# Nanobody mutations against a Micromonospora PIN-domain protein

A tryptophan sat among the leucines and valines of a helical surface on the target, offering a broad aromatic face to a binder. The target was a predicted nucleic acid-binding protein from Micromonospora that contains a PIN domain, and the sequence used may be only one domain of it. The binder was a 120-residue nanobody. All structures and binding effects described here were predicted by computation, and none was measured.

Target sequence: MFLDANVLYSRTLRDWICLLALESAYDLRYSEDVLAEWMYRLRRKRPELSEHAIGGQRRKFVAAFPNGMVTGCSPGSVPCPPDPDDRHVLAAALHGGVDVLVTNDRQGREAFPPECVRDHLEVQTADEFLDHVAEASMDLVWRVLARQLDYYRRTRGTGD

Starting nanobody: QVQLVESGGGLVQPGGSLRLSCAASGFTLSDHLSSWVRQAPGEGFEWVSSIWPSGIVRDGDSAKGRFTTSRDDAKNTLYLQMSNLQPEDTGVYYCATLEVEGGRLQLDSWGQGTQVTVSS

A model of the two together, with the target as the first chain:
Amino acid sequence: MFLDANVLYSRTLRDWICLLALESAYDLRYSEDVLAEWMYRLRRKRPELSEHAIGGQRRKFVAAFPNGMVTGCSPGSVPCPPDPDDRHVLAAALHGGVDVLVTNDRQGREAFPPECVRDHLEVQTADEFLDHVAEASMDLVWRVLARQLDYYRRTRGTGD
Amino acid sequence: QVQLVESGGGLVQPGGSLRLSCAASGFTLSDHLSSWVRQAPGEGFEWVSSIWPSGIVRDGDSAKGRFTTSRDDAKNTLYLQMSNLQPEDTGVYYCATLEVEGGRLQLDSWGQGTQVTVSS
């Protein structure tokens, strides 16, 4: 799956999508242009964050998914969508050969209309994607929860 | 202060019903993966159900067909509606929230629990 920048900007969505990718539920793909757009939005919307903190988020994300970078694509290689700022997302998703493009646009079809995407590429919201993978992820969730509850119960329970 | 408080437990006869509540304070419940777990005396924890930030629910084997998990975002409260309770459902029921921190899933908060006892 390929991530739009507006998914990366949402900490809650980013954290869950990245966790599930690290646990091998799916392959996570992205581009330099999507990272640049994420950083640009973060600087504009969160001016209180230092450049060290902003750069740290980018570095941490790339370090977690070093093989997810899609390179060697050109936004001019696709005729749409009409908004040039969205063409780089579609071009990279298609070049990366992914099955799913995930965007936080509630009206994701309007930003990436069916005539712009090929038959094998699906556009989903982050919520739609998480619903799709939620069943496969519950073994991981349960293992983490059970281990941490046992630890904290033993250290803070009735003997705290 | 971040806090989860369970309530609604008690003594019920086999076949009975209970509704558990988990009130959250100091954080927004719908930003987290929230779970109901239970522990019978002398046993480990058992997963009952989970609700994702999106509102999607996933049930464990013990909950399927008998228990319903929901969340009221306006009240910042998680619910577990239990029906057709049996003695093996006896235990302490906890709510717990998970977050992702530093690329890892971690327990964020959990409560003191509420006792459910199913006995004739």

Residues are numbered sequentially along each chain, with no antibody numbering scheme. In the starting model, the target's tryptophan, Trp16, lay against nanobody residues from all three binding loops: Leu33 in CDR1, Trp52 in CDR2, and Val100 and Leu105 in CDR3. The nanobody's framework covered a stretch of target helix from Met138 to Arg156. At each step, a script made one or two mutations in the best design so far, and the variant was compared with that design.

## Step 1: Ser54→Asn and Gln106→Tyr

Predicted binding was essentially unchanged by Ser54→Asn in CDR2 together with Gln106→Tyr in CDR3. Ser54 had only grazed the target's Asp127, whereas the longer asparagine hydrogen-bonded to it and reached Leu130. Tyr106, like the glutamine before it, stayed at the fringe of target Val144 and Gln148. Framework Phe45 lost contact with the target's Asp150. The new hydrogen bond brought no net gain, perhaps because it merely replaced bonds to water, and neither mutation was kept.

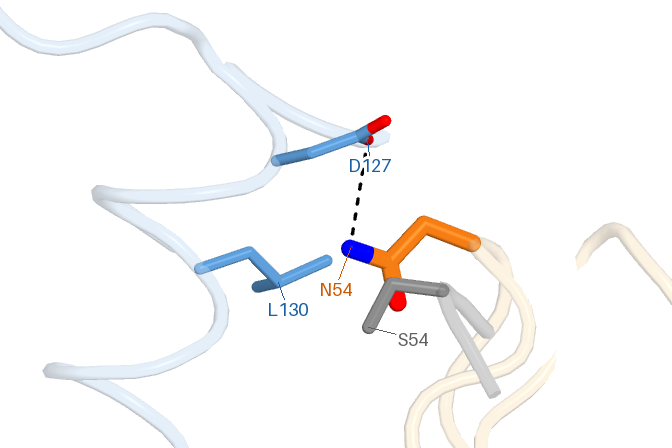
Ser54→Asn beside target Asp127 and Leu130, with the old side chain in gray, the new one in orange and the target's residues in blue. These views use one predicted model apiece and draw its polar contacts as dashes; some don't hold up in repeat predictions, and the text doesn't count them.

## Step 2: Leu33→Ser

On its own, Leu33→Ser in CDR1 was expected to reduce affinity. The leucine had rested against the target's Trp16 and Val141, and the serine variant could not be placed reliably on the target. A small polar side chain probably left that hydrophobic patch less well covered in this version of the nanobody. The starting design remained in place.

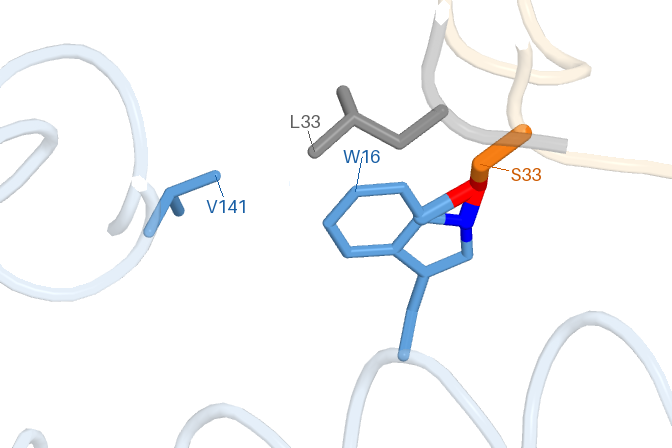
Leu33→Ser, shown with target Trp16 and Val141.

## Step 3: Trp52→Ser and Leu105→Phe

Combining Trp52→Ser in CDR2 with Leu105→Phe in CDR3 reduced predicted binding. Trp52 had covered target Trp16, Ala134 and Met138, while Leu105 had nestled among Trp16, Leu19, Val141 and Val144. The variant gave no dependable model of the complex. Serine removed a large ring and phenylalanine brought a rigid one into a site shared by several side chains, so either could have been responsible. Both were discarded.

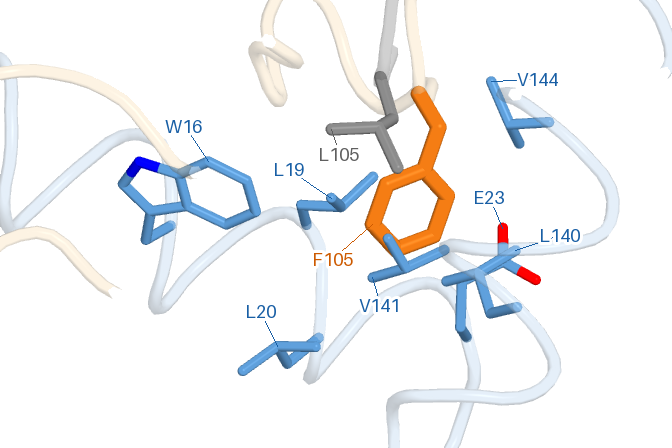
Leu105→Phe, with the variant laid onto the earlier design's pose, among target residues including Trp16, Leu19, Leu140, Val141 and Val144.

## Step 4: Val100→Arg and Gly103→Leu

Two CDR3 mutations, Val100→Arg and Gly103→Leu, together lowered the expected affinity. Val100 had touched the target's Asp15, Trp16 and Leu19, and Gly103 had skimmed Leu19 and Leu22. Arginine might seem a natural partner for Asp15, but its long, charged side chain may have suited the hydrophobic neighbors poorly. With the variant's position uncertain and the leucine added at the same time, that remained an inference. The pair was dropped.

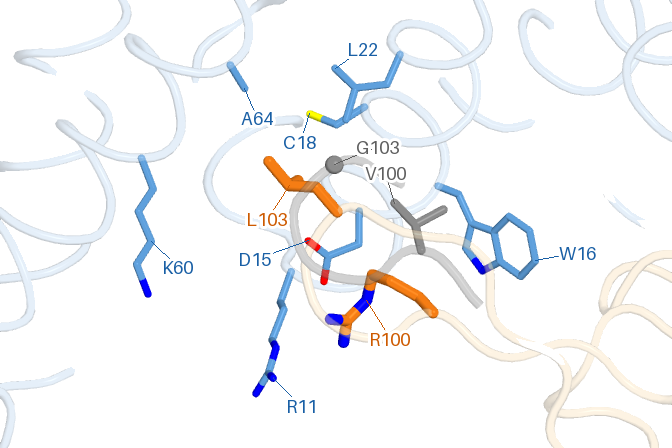
Val100→Arg and Gly103→Leu, with nearby target residues including Asp15, Trp16 and Leu22.

## Step 5: Ser54→Trp and Ile56→Met

Predicted binding improved when CDR2 received Ser54→Trp and Ile56→Met. Where serine had hardly reached the target, Trp54 lay against its Trp16, Asp127 and Leu130 and hydrogen-bonded to Asp131. Met56 kept the isoleucine's contact with target Asp131 and added Ala134. Elsewhere, the nanobody's Arg58 lost its salt bridge to Asp131, and Phe45 lost touch with Asp150.

Tryptophan can bury nonpolar surface while donating a hydrogen bond, which plausibly suited this mixed hydrophobic and acidic patch, although the methionine may have contributed too. This variant became the best design so far.

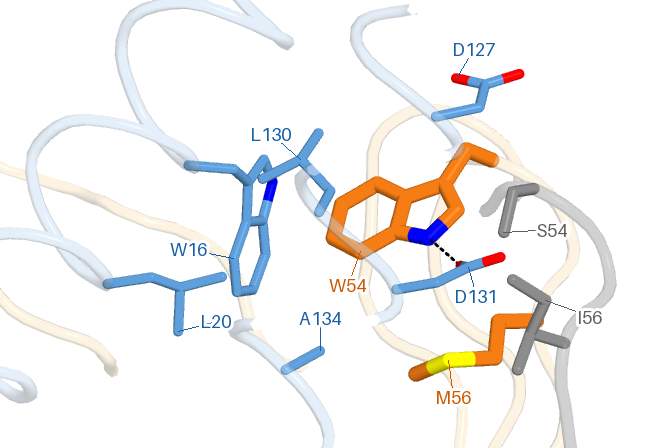
Ser54→Trp and Ile56→Met near target Trp16, Asp127, Leu130, Asp131 and Ala134.

## Step 6: Trp54→Gly

Trp54→Gly, with Met56 left in place, weakened predicted binding. Glycine had no side chain to meet target Trp16, Asp127, Leu130 or Asp131, and no clear binding arrangement emerged. This single change supported a real role for the tryptophan, though glycine could also have loosened the loop. Trp54 was retained.

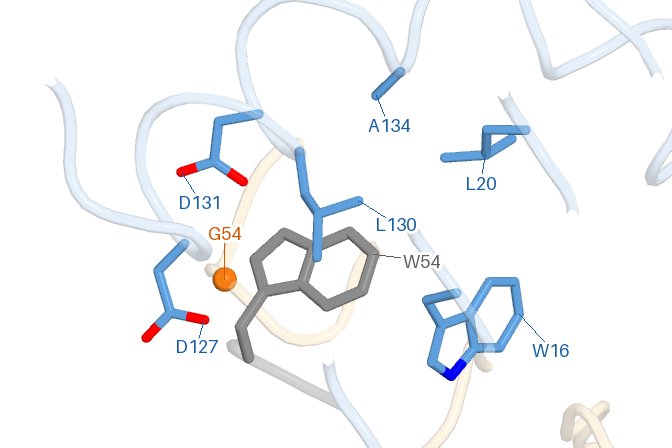
Trp54→Gly, shown with target residues including Trp16, Asp127, Leu130 and Asp131.

## Step 7: Leu33→Gln and Leu105→Tyr

Leu33→Gln paired with Leu105→Tyr was expected to reduce affinity. Both leucines had contacted the target's Trp16 and Val141, with Leu105 also reaching Leu19 and Val144. The variant could not be modelled on the target with any certainty. Polar groups and extra bulk may have disturbed this nonpolar cluster, but the two effects could not be separated. Neither mutation went forward.

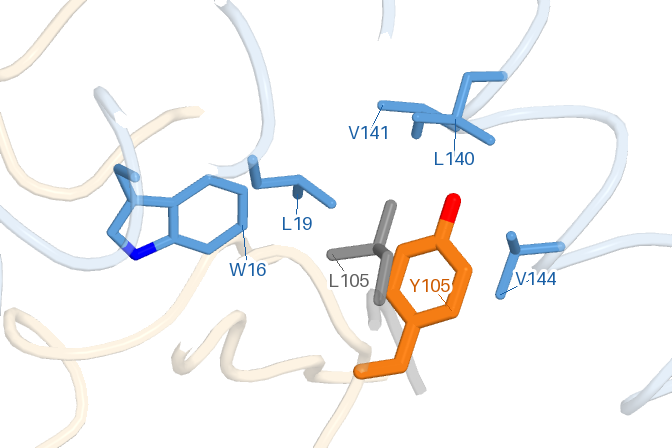
Leu105→Tyr, with the variant superimposed on the earlier design's pose, beside target Trp16, Leu19, Leu140, Val141 and Val144.

## Step 8: Gly103→Asp

The single CDR3 mutation Gly103→Asp was expected to enhance affinity. Glycine had brushed the target's Leu19, and aspartate made only faint contact with Leu19 and Leu22. Further away, the nanobody's Trp52 gained target Ser137 while losing Ala134 and Met138, and its Pro53 lost Trp16. These contacts did not explain the gain. Replacing a flexible glycine may have steadied the loop, although leucine here had not helped when paired with Arg100. Asp103 joined Trp54 and Met56 in the best design so far.

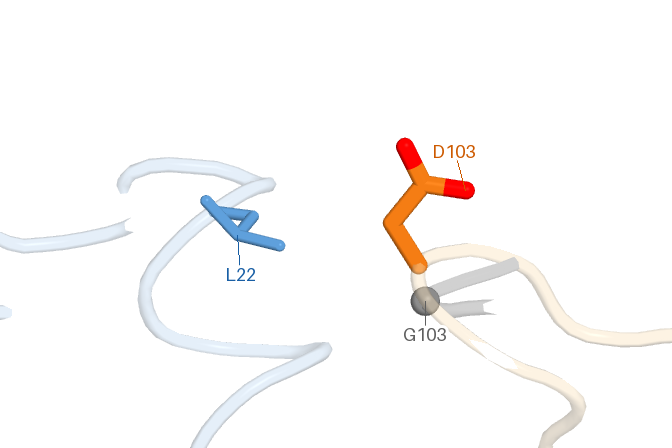
Gly103→Asp next to target Leu22.

## Step 9: Trp52→Gly and Leu107→His

Predicted binding fell sharply with Trp52→Gly and the CDR3 mutation Leu107→His. Trp52 had been lying against target Trp16, Ser137 and Val141, with a hydrogen bond to Ser137, and Leu107 against Gln148 and Tyr152. No trustworthy complex was obtained for the variant. Removing the ring and making position 107 more polar probably weakened separate parts of the interface, in unknown proportions. Both original residues stayed.

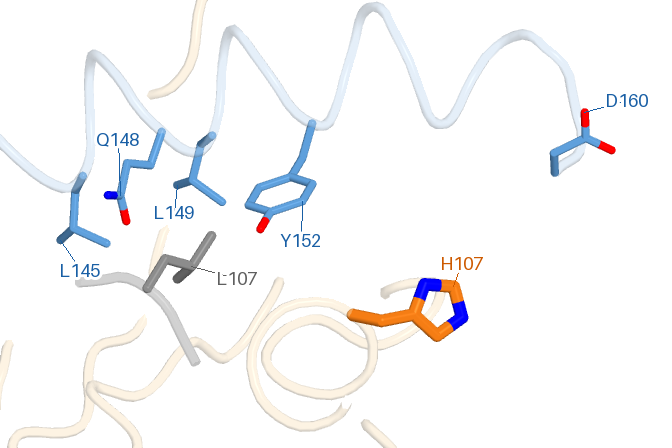
Leu107→His, with the variant laid onto the earlier design's pose, near target Leu145, Gln148, Leu149 and Tyr152.

## Step 10: Leu105→Val and Gln106→His

The neighboring mutations Leu105→Val and Gln106→His greatly reduced predicted binding. Leu105 had reached target Trp16, Leu140, Val141 and Val144. The shorter valine kept only Val144 from that group, while picking up Leu19 and a backbone hydrogen bond to Gln148. Position 106 remained peripheral, with histidine just grazing Gln148. Lost hydrophobic packing at position 105 was therefore the likelier cause, though it was not tested alone. The variant was set aside.

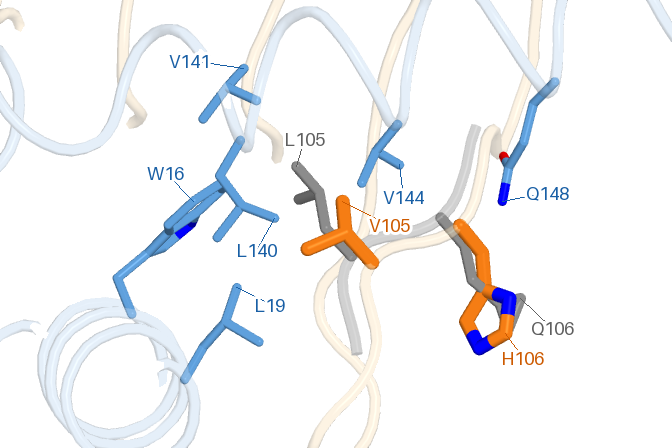
Leu105→Val and Gln106→His, shown with target Trp16, Leu19, Leu140, Val141, Val144 and Gln148.

## Step 11: Asp31→Tyr and Trp52→Arg

A large loss of expected affinity followed Asp31→Tyr in CDR1 combined with Trp52→Arg. Asp31 had made only glancing contact with the target's Thr12, whereas Trp52 had been well engaged with Trp16, Ser137 and Val141. The variant's placement was unresolved. Arginine is large, but its charged, flexible side chain was probably a poor substitute for an aromatic ring. Like the serine and glycine at position 52, it came with another mutation, so the evidence was consistent but indirect. Neither change was kept.

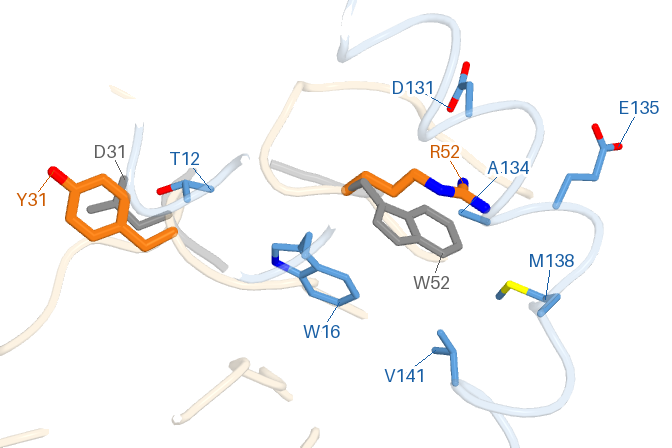
Trp52→Arg and Asp31→Tyr, with target residues including Thr12, Trp16, Met138 and Val141.

## Step 12: Leu33→Ser and Arg104→Lys

Together, Leu33→Ser and the CDR3 mutation Arg104→Lys improved predicted binding. Ser33 still touched the target's Trp16 but gave up Val141. Lys104, like the arginine, lay only loosely beside Leu19. Meanwhile, the nanobody's Leu98 gained contact with target Val141, and Trp52 regained Met138.

The same serine had been unfavorable in step 2, before Trp54, Met56, Asp103 and Lys104 were present. With Trp54 now also covering the target's Trp16, a smaller residue at 33 may have let its neighbors settle closer. The lysine's share was unknown. Both mutations were carried into the best design so far.

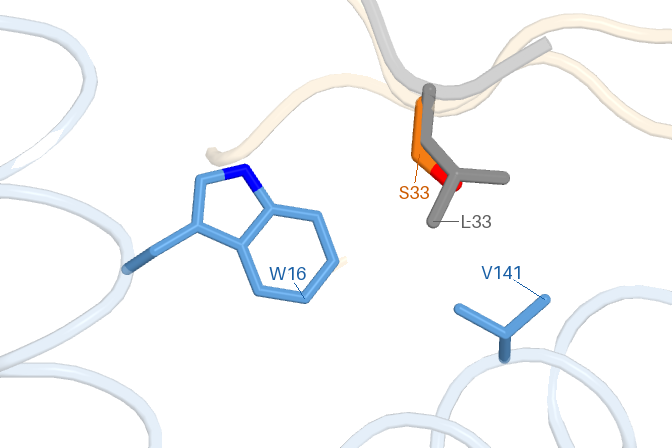
Leu33→Ser beside target Trp16 and Val141.

## Step 13: His32→Phe and Val100→Ile

His32→Phe in CDR1 and Val100→Ile left the expected affinity about where it was. Neither histidine nor phenylalanine at position 32 had a lasting contact with the target. Ile100 met the same target residues as valine, namely Asp15, Trp16 and Leu19, suggesting that this position tolerated a slightly larger branched hydrophobic side chain. With no clear gain, the pair was not adopted.

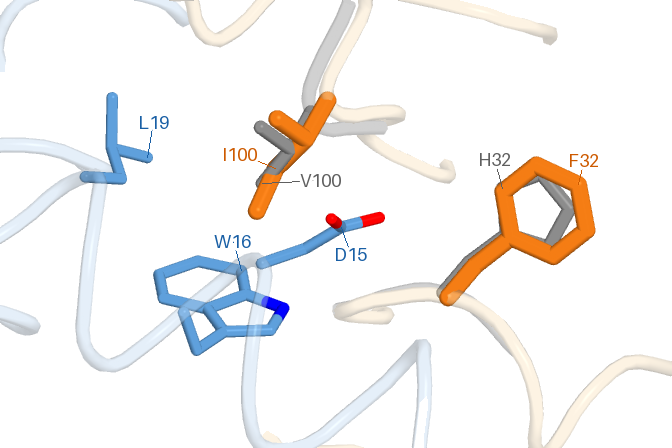
Val100→Ile and His32→Phe, shown with target Asp15, Trp16 and Leu19.

## Step 14: Leu98→Trp and Leu105→Trp

Introducing Leu98→Trp and Leu105→Trp into CDR3 was expected to reduce affinity severely. Leu98 had fitted against target Val141, Val144 and Leu145, and Leu105 against Trp16, Leu19, Leu140, Val141 and Val144. The models did not settle on a credible complex. Since the leucines already shared part of the same surface, two bulky rings probably overcrowded it. Both leucines were retained.

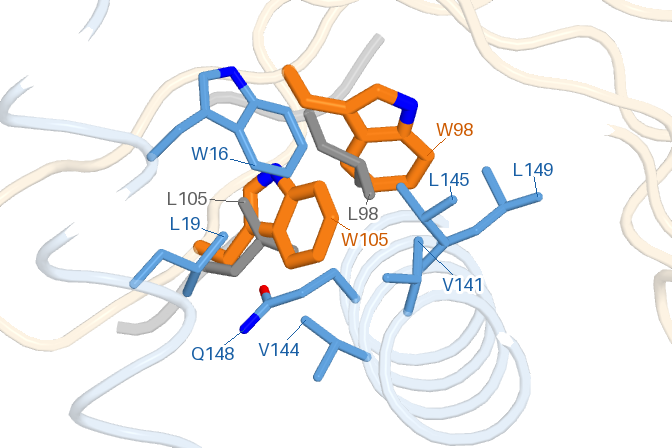
Leu105→Trp and Leu98→Trp among target residues including Trp16, Leu19, Val141, Val144 and Leu145.

## Step 15: Trp54→Gln and Leu107→Tyr

Predicted binding was much reduced by Trp54→Gln with Leu107→Tyr. Trp54 had by now been resting against target Leu13, Trp16 and Leu130. Leu107 had contacted Gln148, Leu149 and Tyr152, and its backbone had hydrogen-bonded to Gln148. The variant had no well-defined position on the target. Glutamine offered less nonpolar surface and tyrosine may have been too bulky, but neither could be blamed alone. The mutations were not carried forward.

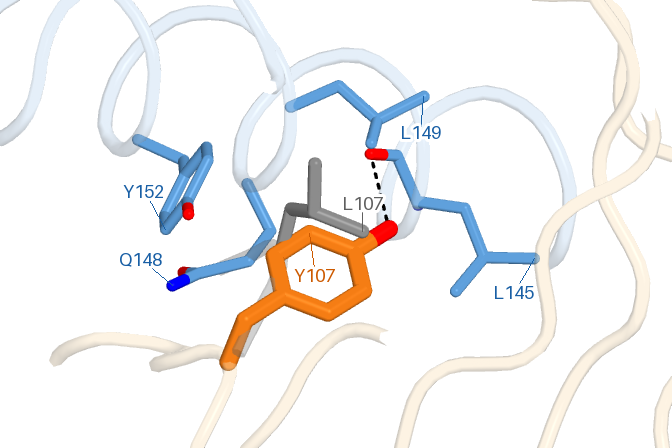
Leu107→Tyr near target Leu145, Gln148, Leu149 and Tyr152.

## The resulting design

The best design overall came from step 12 and carried Leu33→Ser, Ser54→Trp, Ile56→Met, Gly103→Asp and Arg104→Lys. Its predicted binding was greatly improved over the start, although the modelled interface was only moderately confident.

Final nanobody: QVQLVESGGGLVQPGGSLRLSCAASGFTLSDHSSSWVRQAPGEGFEWVSSIWPWGMVRDGDSAKGRFTTSRDDAKNTLYLQMSNLQPEDTGVYYCATLEVEGDKLQLDSWGQGTQVTVSS

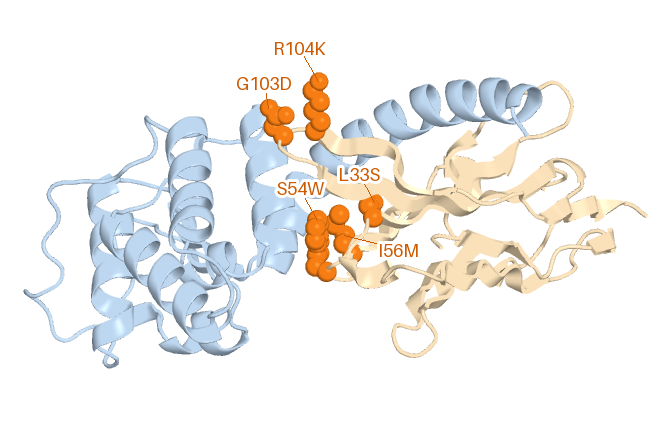
The whole final complex, with the target in pale blue, the nanobody in pale orange and the side chains that differ from the start as orange spheres.

## What this target wants from a binder

The predictions favored hydrophobic cover around the target's Trp16, supplied by tryptophans at nanobody positions 52 and 54, valine or isoleucine at 100, and leucine at 105. Leu98 and Leu107 continued that cover along the target helix from Val141 to Tyr152. Framework Val37, Phe45, Trp47 and Trp110 lay along the same helix, and Arg58 formed a salt bridge with target Asp131 in the final model, but none of these was varied. Met56 lay against target Asp131 and Ala134 and was never assessed alone. At the edge, aspartate was favored over glycine at 103, while serine at 33 was favored only in the later background and alongside Lys104.

The predictions argued against giving up either CDR2 tryptophan, placing arginine at 100, shortening Leu105, or putting aromatic rings at 98, 105 or 107. Most of those warnings came from paired mutations without a reliable structure, so they pointed to risky positions more firmly than to causes.